# Reshaping a minibinder for LptC

The target is the LPS export ABC transporter periplasmic protein LptC from a candidate division WOR-3 bacterium.

Target sequence: MRAGRRIANCIIGVLSSAFLACSDKPVCGPNPVLPNQEVDAFTLHESSSGKRLYTLEAQRAYVYDPAQRVDVTGLRVLFYDEVGGVNSTLVADEGSIHSKNEDLVARGQVVVRTSDSTVLRTDSLAWSNQRRLVRTDADLVIETPRGRIEGKGLTADAGLTKIDILSPVQGTSDYDFETGK

Starting minibinder: MKIRAFYRDENGNVVELPEEEQQIDEYGDFIPPPNAKAVRLSEVPASDEPIYILLQRDGGRSRYLEVFGLRKLQ

Folding the sequences together gives this model.
């Protein structure tokens, strides 16, 4: 066959087999909440002033036009730095994207890995595209080569260079750290 | 595999850019025609071929979507 690739070195080898055993698909019938469109692979890019900001990839997407929402499975996001390198990656089992501004909520085994080997793990993470920040109210773990921090609630940049943990529990780290927030 | 590219022209119509007129920038992104406007995924026909569309272009920002296996459900 041929490569339909136009963008990025991340060709999603979409392997649909993992979710065929799931009963998460909408049930056909008179229910008006069915998605309007469905796609097998979904790749979204955003650039600003000639610089790429992110690439969002999903194995499957379901589009709900009246709700201005896209629900995705097999989520991967590449966040770029100012020189075009990959600054960090986010993976999750699923996500919801607001179509107007591309805000994202990632859910299920969320992992953010940075180019400097910082790893954030949590069950849910929201990305504000306008503010370029990630946030969660969930439990989280951050691991770096220098230590490990557990906590509940976080705000950070996409590169995890400035992290604010709202309710830290315990850990060792050289990150700036605030309590009581 | 042929890539189908869609944009909205200056009259507001959604049109397909012929393959021979398609241009790619240094990032591999489709370069829409001058004055091209954004198209929503709902305005593009179903296809087994890859589809590339412009979702937004203003203020120095641009968003592009590439999809495979687009199907209309309602």
């Amino acid at each position: 066959m041929r490569a339909g690739r136009r963008i990025a070195n991340c060709i999603i080898g979409v392997l649909s087999s993992a979710f065929l055993a799931c009963s998460d698909k909408p049930v056909c019938g008179p229910n008006p909440v069915l998605p309007n469109q469905e796609v097998d692979a979904f790749t979204l890019h955003e650039s600003s002033s000639g610089k790429r900001l992110y690439t969002l990839e999903a194995q499957r997407a379901y589009v709900y036009d009246p709700a201005q929402r896209v629900d995705v499975t097999g989520l991967r996001v590449l966040f770029y730095d100012e020189v075009g390198g990959v600054n960090s990656t986010l993976v999750a089992d699923e996500g919801s994207i607001h179509s107007k501004n591309e805000d994202l909520v990632a859910r299920g085994q969320v992992v953010v890995r940075t180019s400097d080997s910082t790893v954030l793990r949590t069950d849910s993470l929201a990305w504000s595209n306008q503010r370029r920040l990630v946030r969660t109210d969930a439990d989280l773990v951050i691991e770096t080569p220098r230590g490990r921090i557990e906590g509940k609630g976080l705000t950070a940049d996409a590169g995890l260079t400035k992290i604010d943990i709202l309710s830290p529990v315990q850990g060792t780290s050289d990150y700036d750290f605030e309590t009581g927030k | 595999m042929k890539i189908r590219a869609f944009y909205r022209d200056e009259n507001g119509n959604v049109v397909e850019l012929p393959e021979e007129e398609q241009q790619i920038d240094e990032y591999g992104d489709f370069i829409p025609p001058p004055n091209a406007k954004a198209v929503r995924l709902s305005e593009v026909p179903a296809s087994d071929e890859p589809i590339y569309i412009l979702l937004q272009r203003d203020g120095g920002r641009s968003r592009y979507l590439e999809v495979f296996g687009l199907r209309k459900l309602q």

Nothing here has been tested in a lab: every structure and every effect on binding is a model's prediction.

## The paired strands

Do Lys2Asn and Glu66Arg strengthen the binder's hold on the target? No, predicted binding gets weaker. Binder position 2 has no steady contact either way, and Arg66 keeps glutamate's backbone hydrogen bond to target Thr43. The binder's neighboring Val67 loses contact with target Phe42, which may explain the decline.

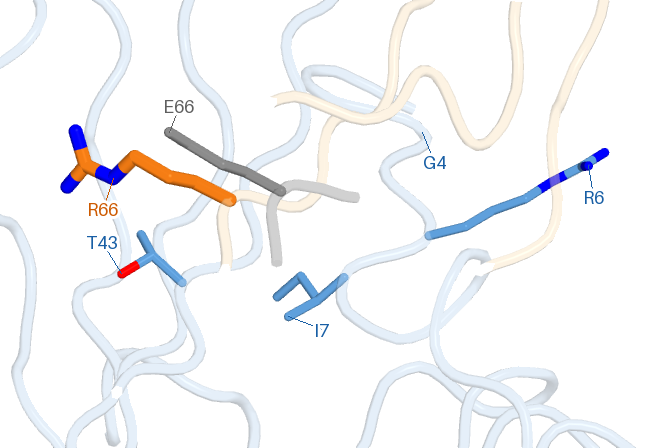
Glu66Arg near target Thr43, with the old side chain in gray, the new one in orange and target residues in blue. Throughout, dashed lines are the polar contacts of just the one model drawn; the description keeps to bonds found in a majority of the models.

Back on the starting design, are Ser42Tyr and Tyr64Met a help, a hindrance or neither? A hindrance, the model predicts. The new Tyr42 rests against target Asp65, which serine only grazes, and Met64 retains the backbone bond to target His45. These contacts don't explain the loss.

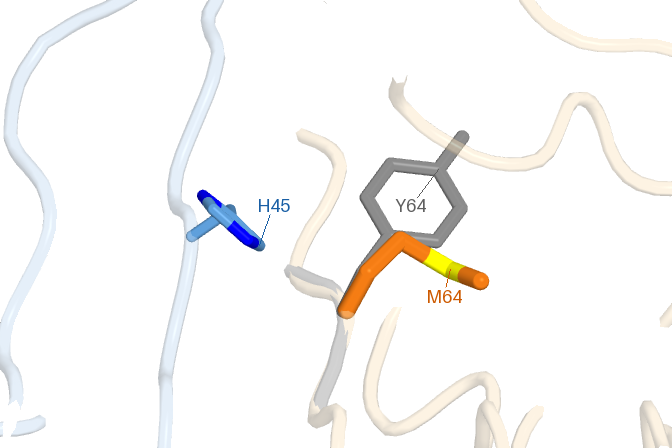
Tyr64Met beside target His45.

Do Arg63Asn and Tyr64Gln represent an improvement? No, a large predicted regression. Arg63 forms a salt bridge with target Glu102 and a hydrogen bond to the backbone of target Lys100. The shorter, neutral asparagine trades both for a hydrogen bond to Glu102. Gln64 keeps its backbone pairing, so the lost charge is a plausible cause.

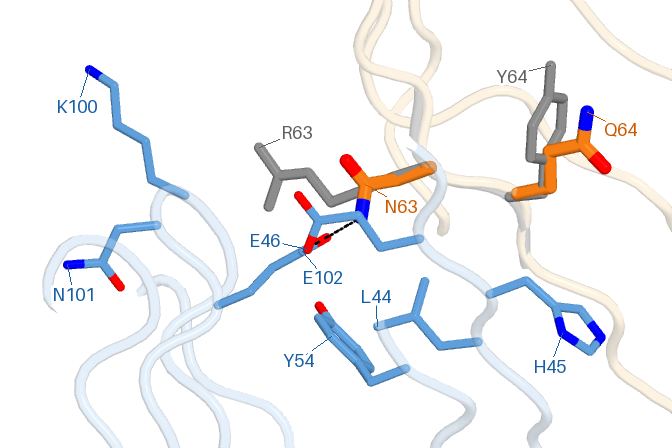
Arg63Asn and Tyr64Gln with target His45, Glu46, Lys100 and Glu102.

Is the design with Glu49Ile and Phe68Leu a poorer binder than the best design so far? No, it is predicted to be about equivalent. Binder position 49 makes no steady contact, and Leu68 preserves the bonds to target Asp40 and Ala41. Those run between backbones and need no aromatic ring. Neither replacement is kept.

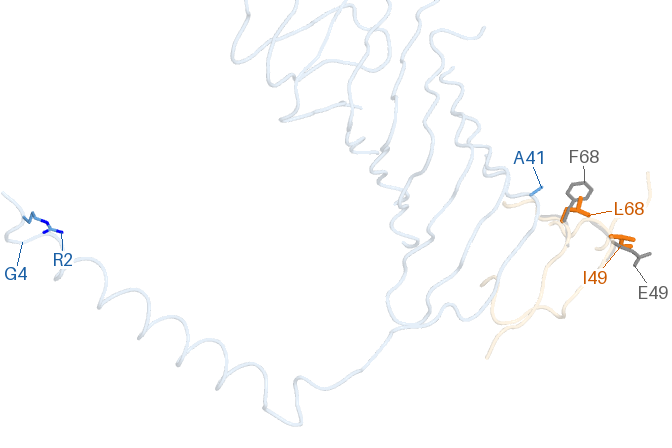
Phe68Leu and Glu49Ile with target Arg2, Gly4 and Ala41.

## The flanking loops and the strand between

What happens to binding with Gly60Phe and Leu70Gln? It is expected to fall sharply. Phe60 keeps the backbone bond to target Ser49. Leu70 lies against target Gln37 and Val39, whereas glutamine offers just a hydrogen bond to Gln37, and binder Val67 also loses target Phe42. Giving up nonpolar contact probably hurts.

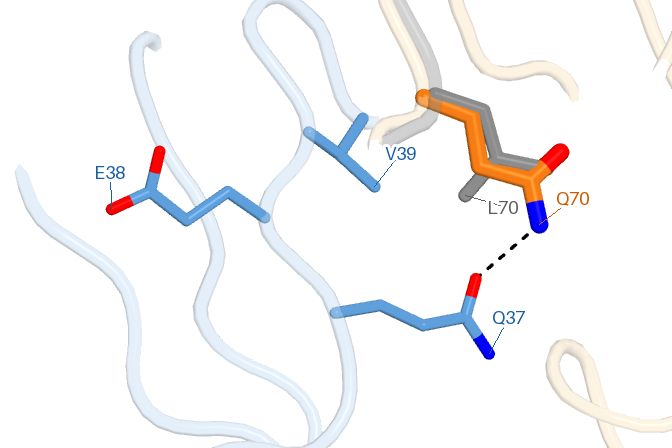
Leu70Gln beside target Gln37, Glu38 and Val39.

Do Tyr27Gly and Asp29Ser tighten the binder's grip? No, modelled binding weakens. Tyr27 leans on target Arg52 and hydrogen bonds to it and to target Gly50, while Asp29 pairs with the arginine's charge. Glycine and serine give up nearly all of this, a likely reason for the drop.

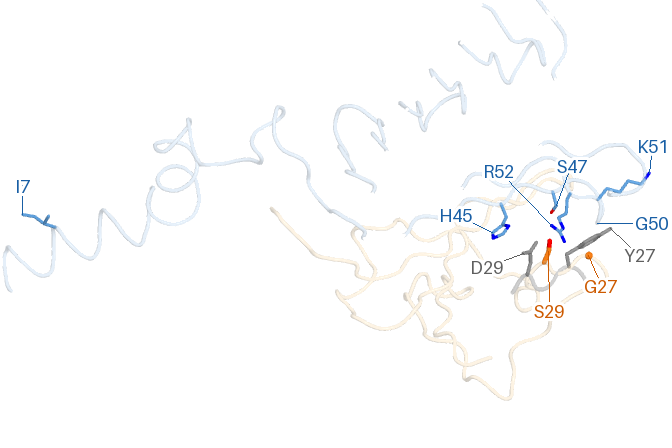
Tyr27Gly and Asp29Ser near target Gly50 and Arg52.

What is the verdict on Ser42Glu with Glu66Arg? A major hindrance to predicted binding. Glu42 puts a negative charge near target Asp65, where repulsion is likely. Arg66 stays paired with target Thr43, but elsewhere backbone bonds to target Arg52 and Ala41 disappear, while one to Asp40 forms.

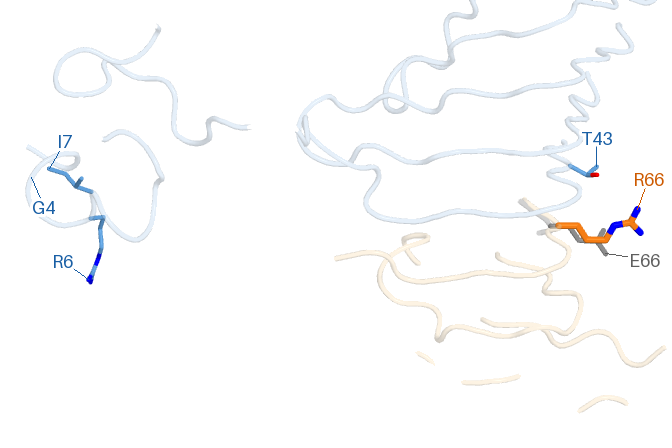
Glu66Arg with target Arg6, Ile7 and Thr43.

Do Tyr27Asn and Leu65Ile improve on the starting design? Yes, they are a predicted improvement, and both carry forward. Asn27 keeps tyrosine's contacts with target Arg52 but drops the bond to Gly50. Ile65, like leucine, sits against target Phe42 and Leu44, and binder Tyr64 and Glu66 gain contacts with target His45. Isoleucine's branching favors strands and may steady this stretch, though either replacement could be responsible.

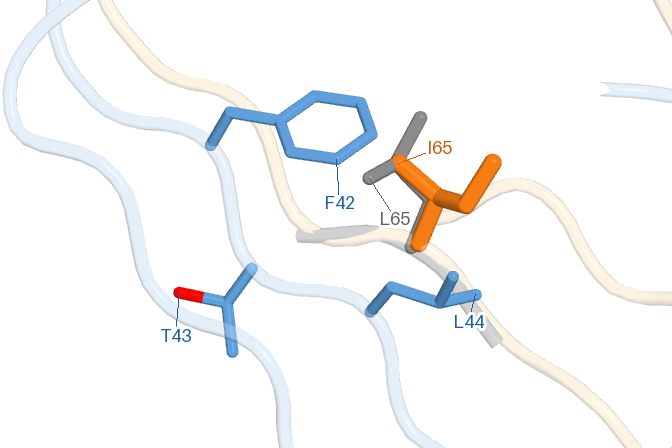
Leu65Ile beside target Phe42, Thr43 and Leu44.

Do Asp29Glu and Ser62Asp make a poorer binder than the best design so far? Yes, a much poorer one in the model. Glu29 maintains the salt bridge to target Arg52, and Asp62 the backbone bond to target Ser47. However, binder Asn27 loses its bond to Arg52, and binder Arg61 no longer rests on target Glu46. Aspartate's poor fit in strands may contribute.

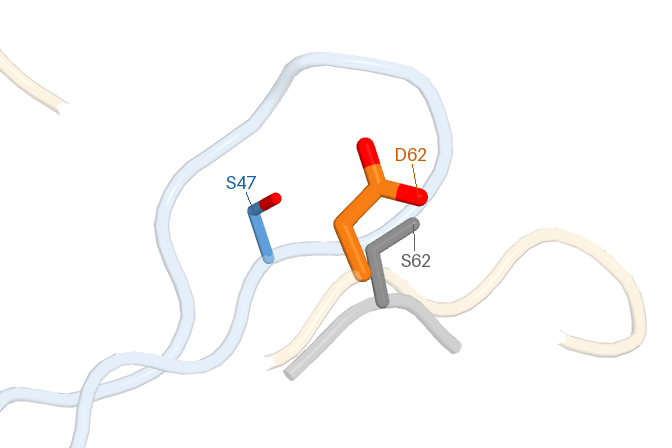
Ser62Asp beside target Ser47.

How does binding respond to Leu41Val and Glu66Trp? It is predicted to drop steeply. Val41 touches target Gln37 as leucine does. Trp66 holds the backbone bond to target Thr43 but loses glutamate's contacts with His45, and binder Arg63 loses a salt bridge to target Glu46. Both losses could matter.

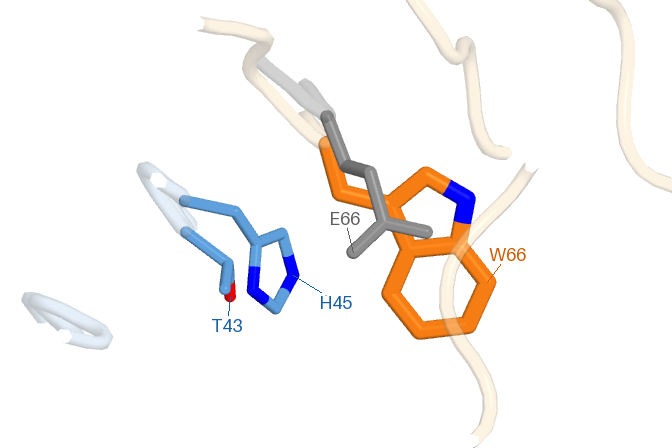
Glu66Trp near target Thr43 and His45.

## The binder's tail and adjoining strand

Do Leu70Phe and Lys72Arg strengthen binding? No, computed binding is far weaker. Phe70 meets the same target residues as leucine, Gln37 and Val39, and binder position 72 remains marginal. Hydrogen bonds from binder Glu66 to target His45 and from binder Gln74 to target Leu34 vanish. Perhaps the ring is too bulky here.

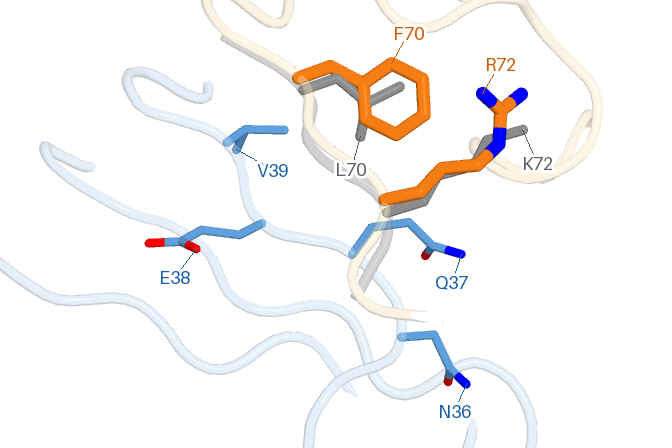
Leu70Phe and Lys72Arg with target Asn36, Gln37 and Val39.

Do Tyr64Asp and Glu66Gln help, hinder or do neither? They greatly hinder predicted binding. Both keep their backbone bonds, and Asp64 still touches target His45, but Gln66 loses glutamate's contacts with that histidine. Placing aspartate in the strand may again be costly.

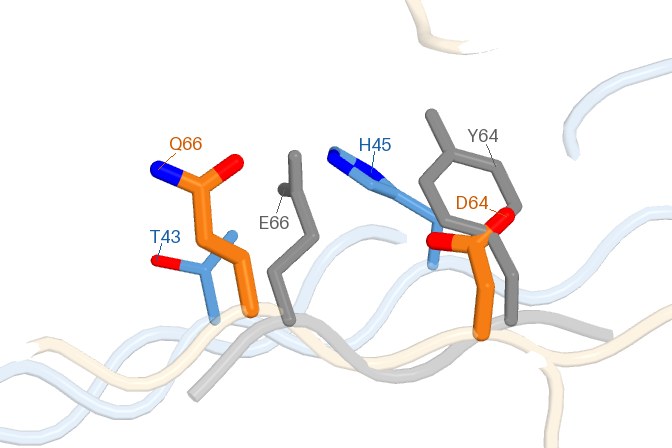
Glu66Gln and Tyr64Asp beside target Thr43 and His45.

Is Glu66Arg with Leu70Ile an improvement? Yes, the model predicts better binding, and both replacements are kept. Arg66 lies along target Thr43, and Ile70 takes over leucine's contacts with target Gln37 and Val39. Binder Asp29 leaves target Arg52 to hydrogen bond with target His45, the partner that position 66 releases. Since Glu66Arg also appears in designs that fare worse, the gain may come from Ile70 or depend on the combination.

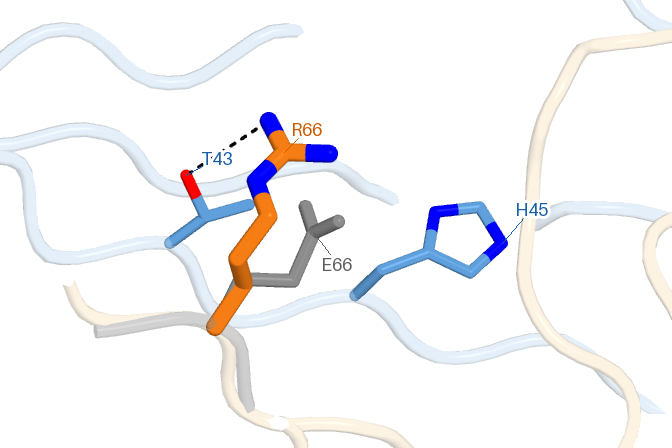
Glu66Arg beside target Thr43 and His45.

Is the design with Arg61Tyr and Ser62Ile a poorer binder? No, it is modelled as roughly equivalent, and is not adopted. Tyr61 exchanges arginine's salt bridge to target Glu46 for a hydrogen bond and close contact, apparently a fair trade. Ile62 retains the backbone bond to target Ser47.

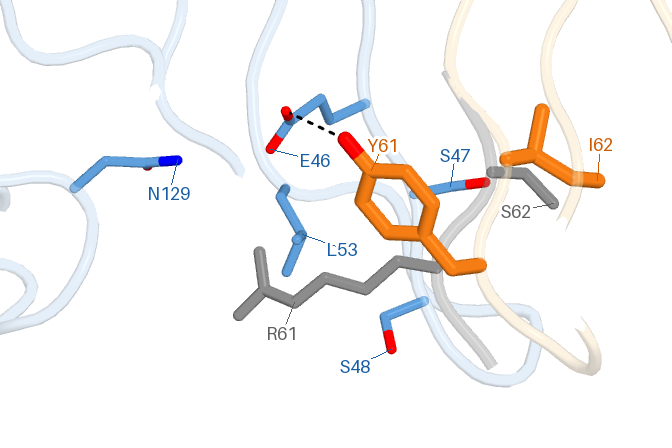
Arg61Tyr and Ser62Ile with target Glu46, Ser47 and Ser48.

What happens with Ser42Asn and Phe68Tyr? Predicted binding stays about level, so the best design so far stands. Asn42 hydrogen bonds to target Asp65, as serine now does, and adds some contact. Tyr68 reproduces phenylalanine's interactions with target Asp40 and Ala41. Both changes seem conservative enough to be tolerated.

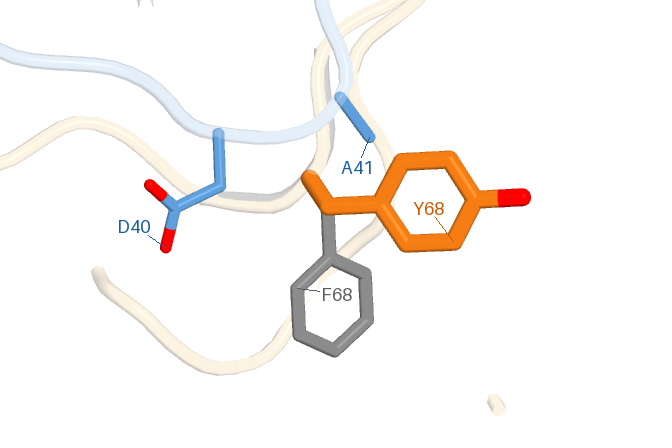
Phe68Tyr beside target Asp40 and Ala41.

Do Arg66Tyr and Leu73Met give a firmer hold? No, predicted binding gets much weaker. Tyr66 keeps the contacts with target Thr43, and Met73 still spans target Pro35 through Glu38. Binder Gln74, however, loses target Pro30 and Asn31. A loosened tail is possible, though the contacts hardly explain so large a fall.

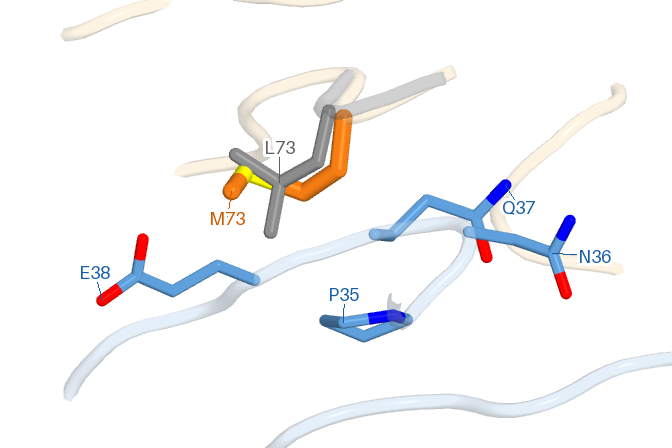
Leu73Met with target Pro35, Asn36, Gln37 and Glu38.

Are Leu41Arg and Phe68Gln a help, a hindrance or neither? A severe hindrance, by prediction. Leu41 lightly brushes target Gln37, Val39 and Val63, while Phe68 bonds to target Asp40 and rests on Ala41. Neither new residue can be placed reliably, so it is only a guess that a charge near those valines is unwelcome.

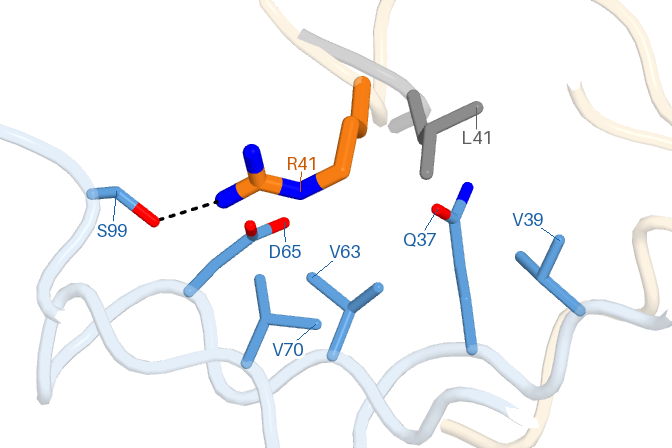
Leu41Arg with target Gln37, Val39 and Val63.

## The whole interface

The best design overall carries Tyr27Asn, Leu65Ile, Glu66Arg and Leu70Ile. It is predicted to bind far better than the start, with a confidently modelled interface.

Final sequence: MKIRAFYRDENGNVVELPEEEQQIDENGDFIPPPNAKAVRLSEVPASDEPIYILLQRDGGRSRYIRVFGIRKLQ

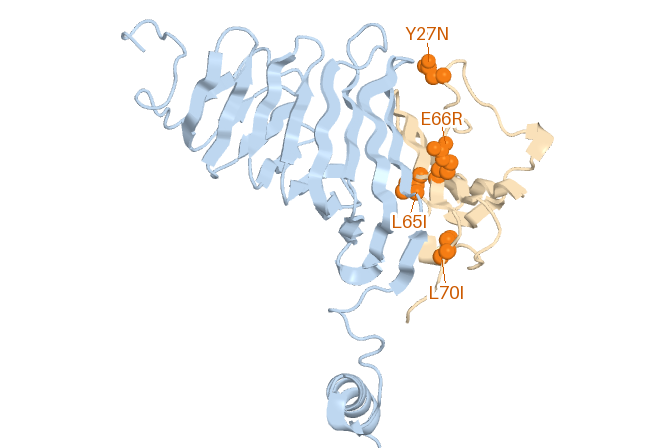
The final complex, with the target in pale blue, the binder in pale orange and the side chains that differ from the start as orange spheres.

The predictions favor a binder whose residues 60 to 74 pair backbone to backbone with the target's stretch from Ser49 back to Asn36. Because replacements come in pairs, individual preferences are inferences. Branched, nonpolar side chains suit the binder's Ile65, Val67 and Ile70, which cover target Phe42, Val39 and Gln37, and its Leu73, beside target Pro35. The binder's Arg63 answers target Glu46 and Glu102, and its Arg71 answers target Glu38 and Asp40. Tyrosine is favored at binder position 64, against target His45.

Elsewhere on the binder, position 61 accepts arginine or tyrosine, 68 accepts phenylalanine, tyrosine or leucine, and arginine at 66 depends on context. The predictions discourage aspartate at 62 or 64, glutamine or phenylalanine at 70, aromatic rings at 66, a negative charge at 42, and shrinking 27 and 29 together to glycine and serine.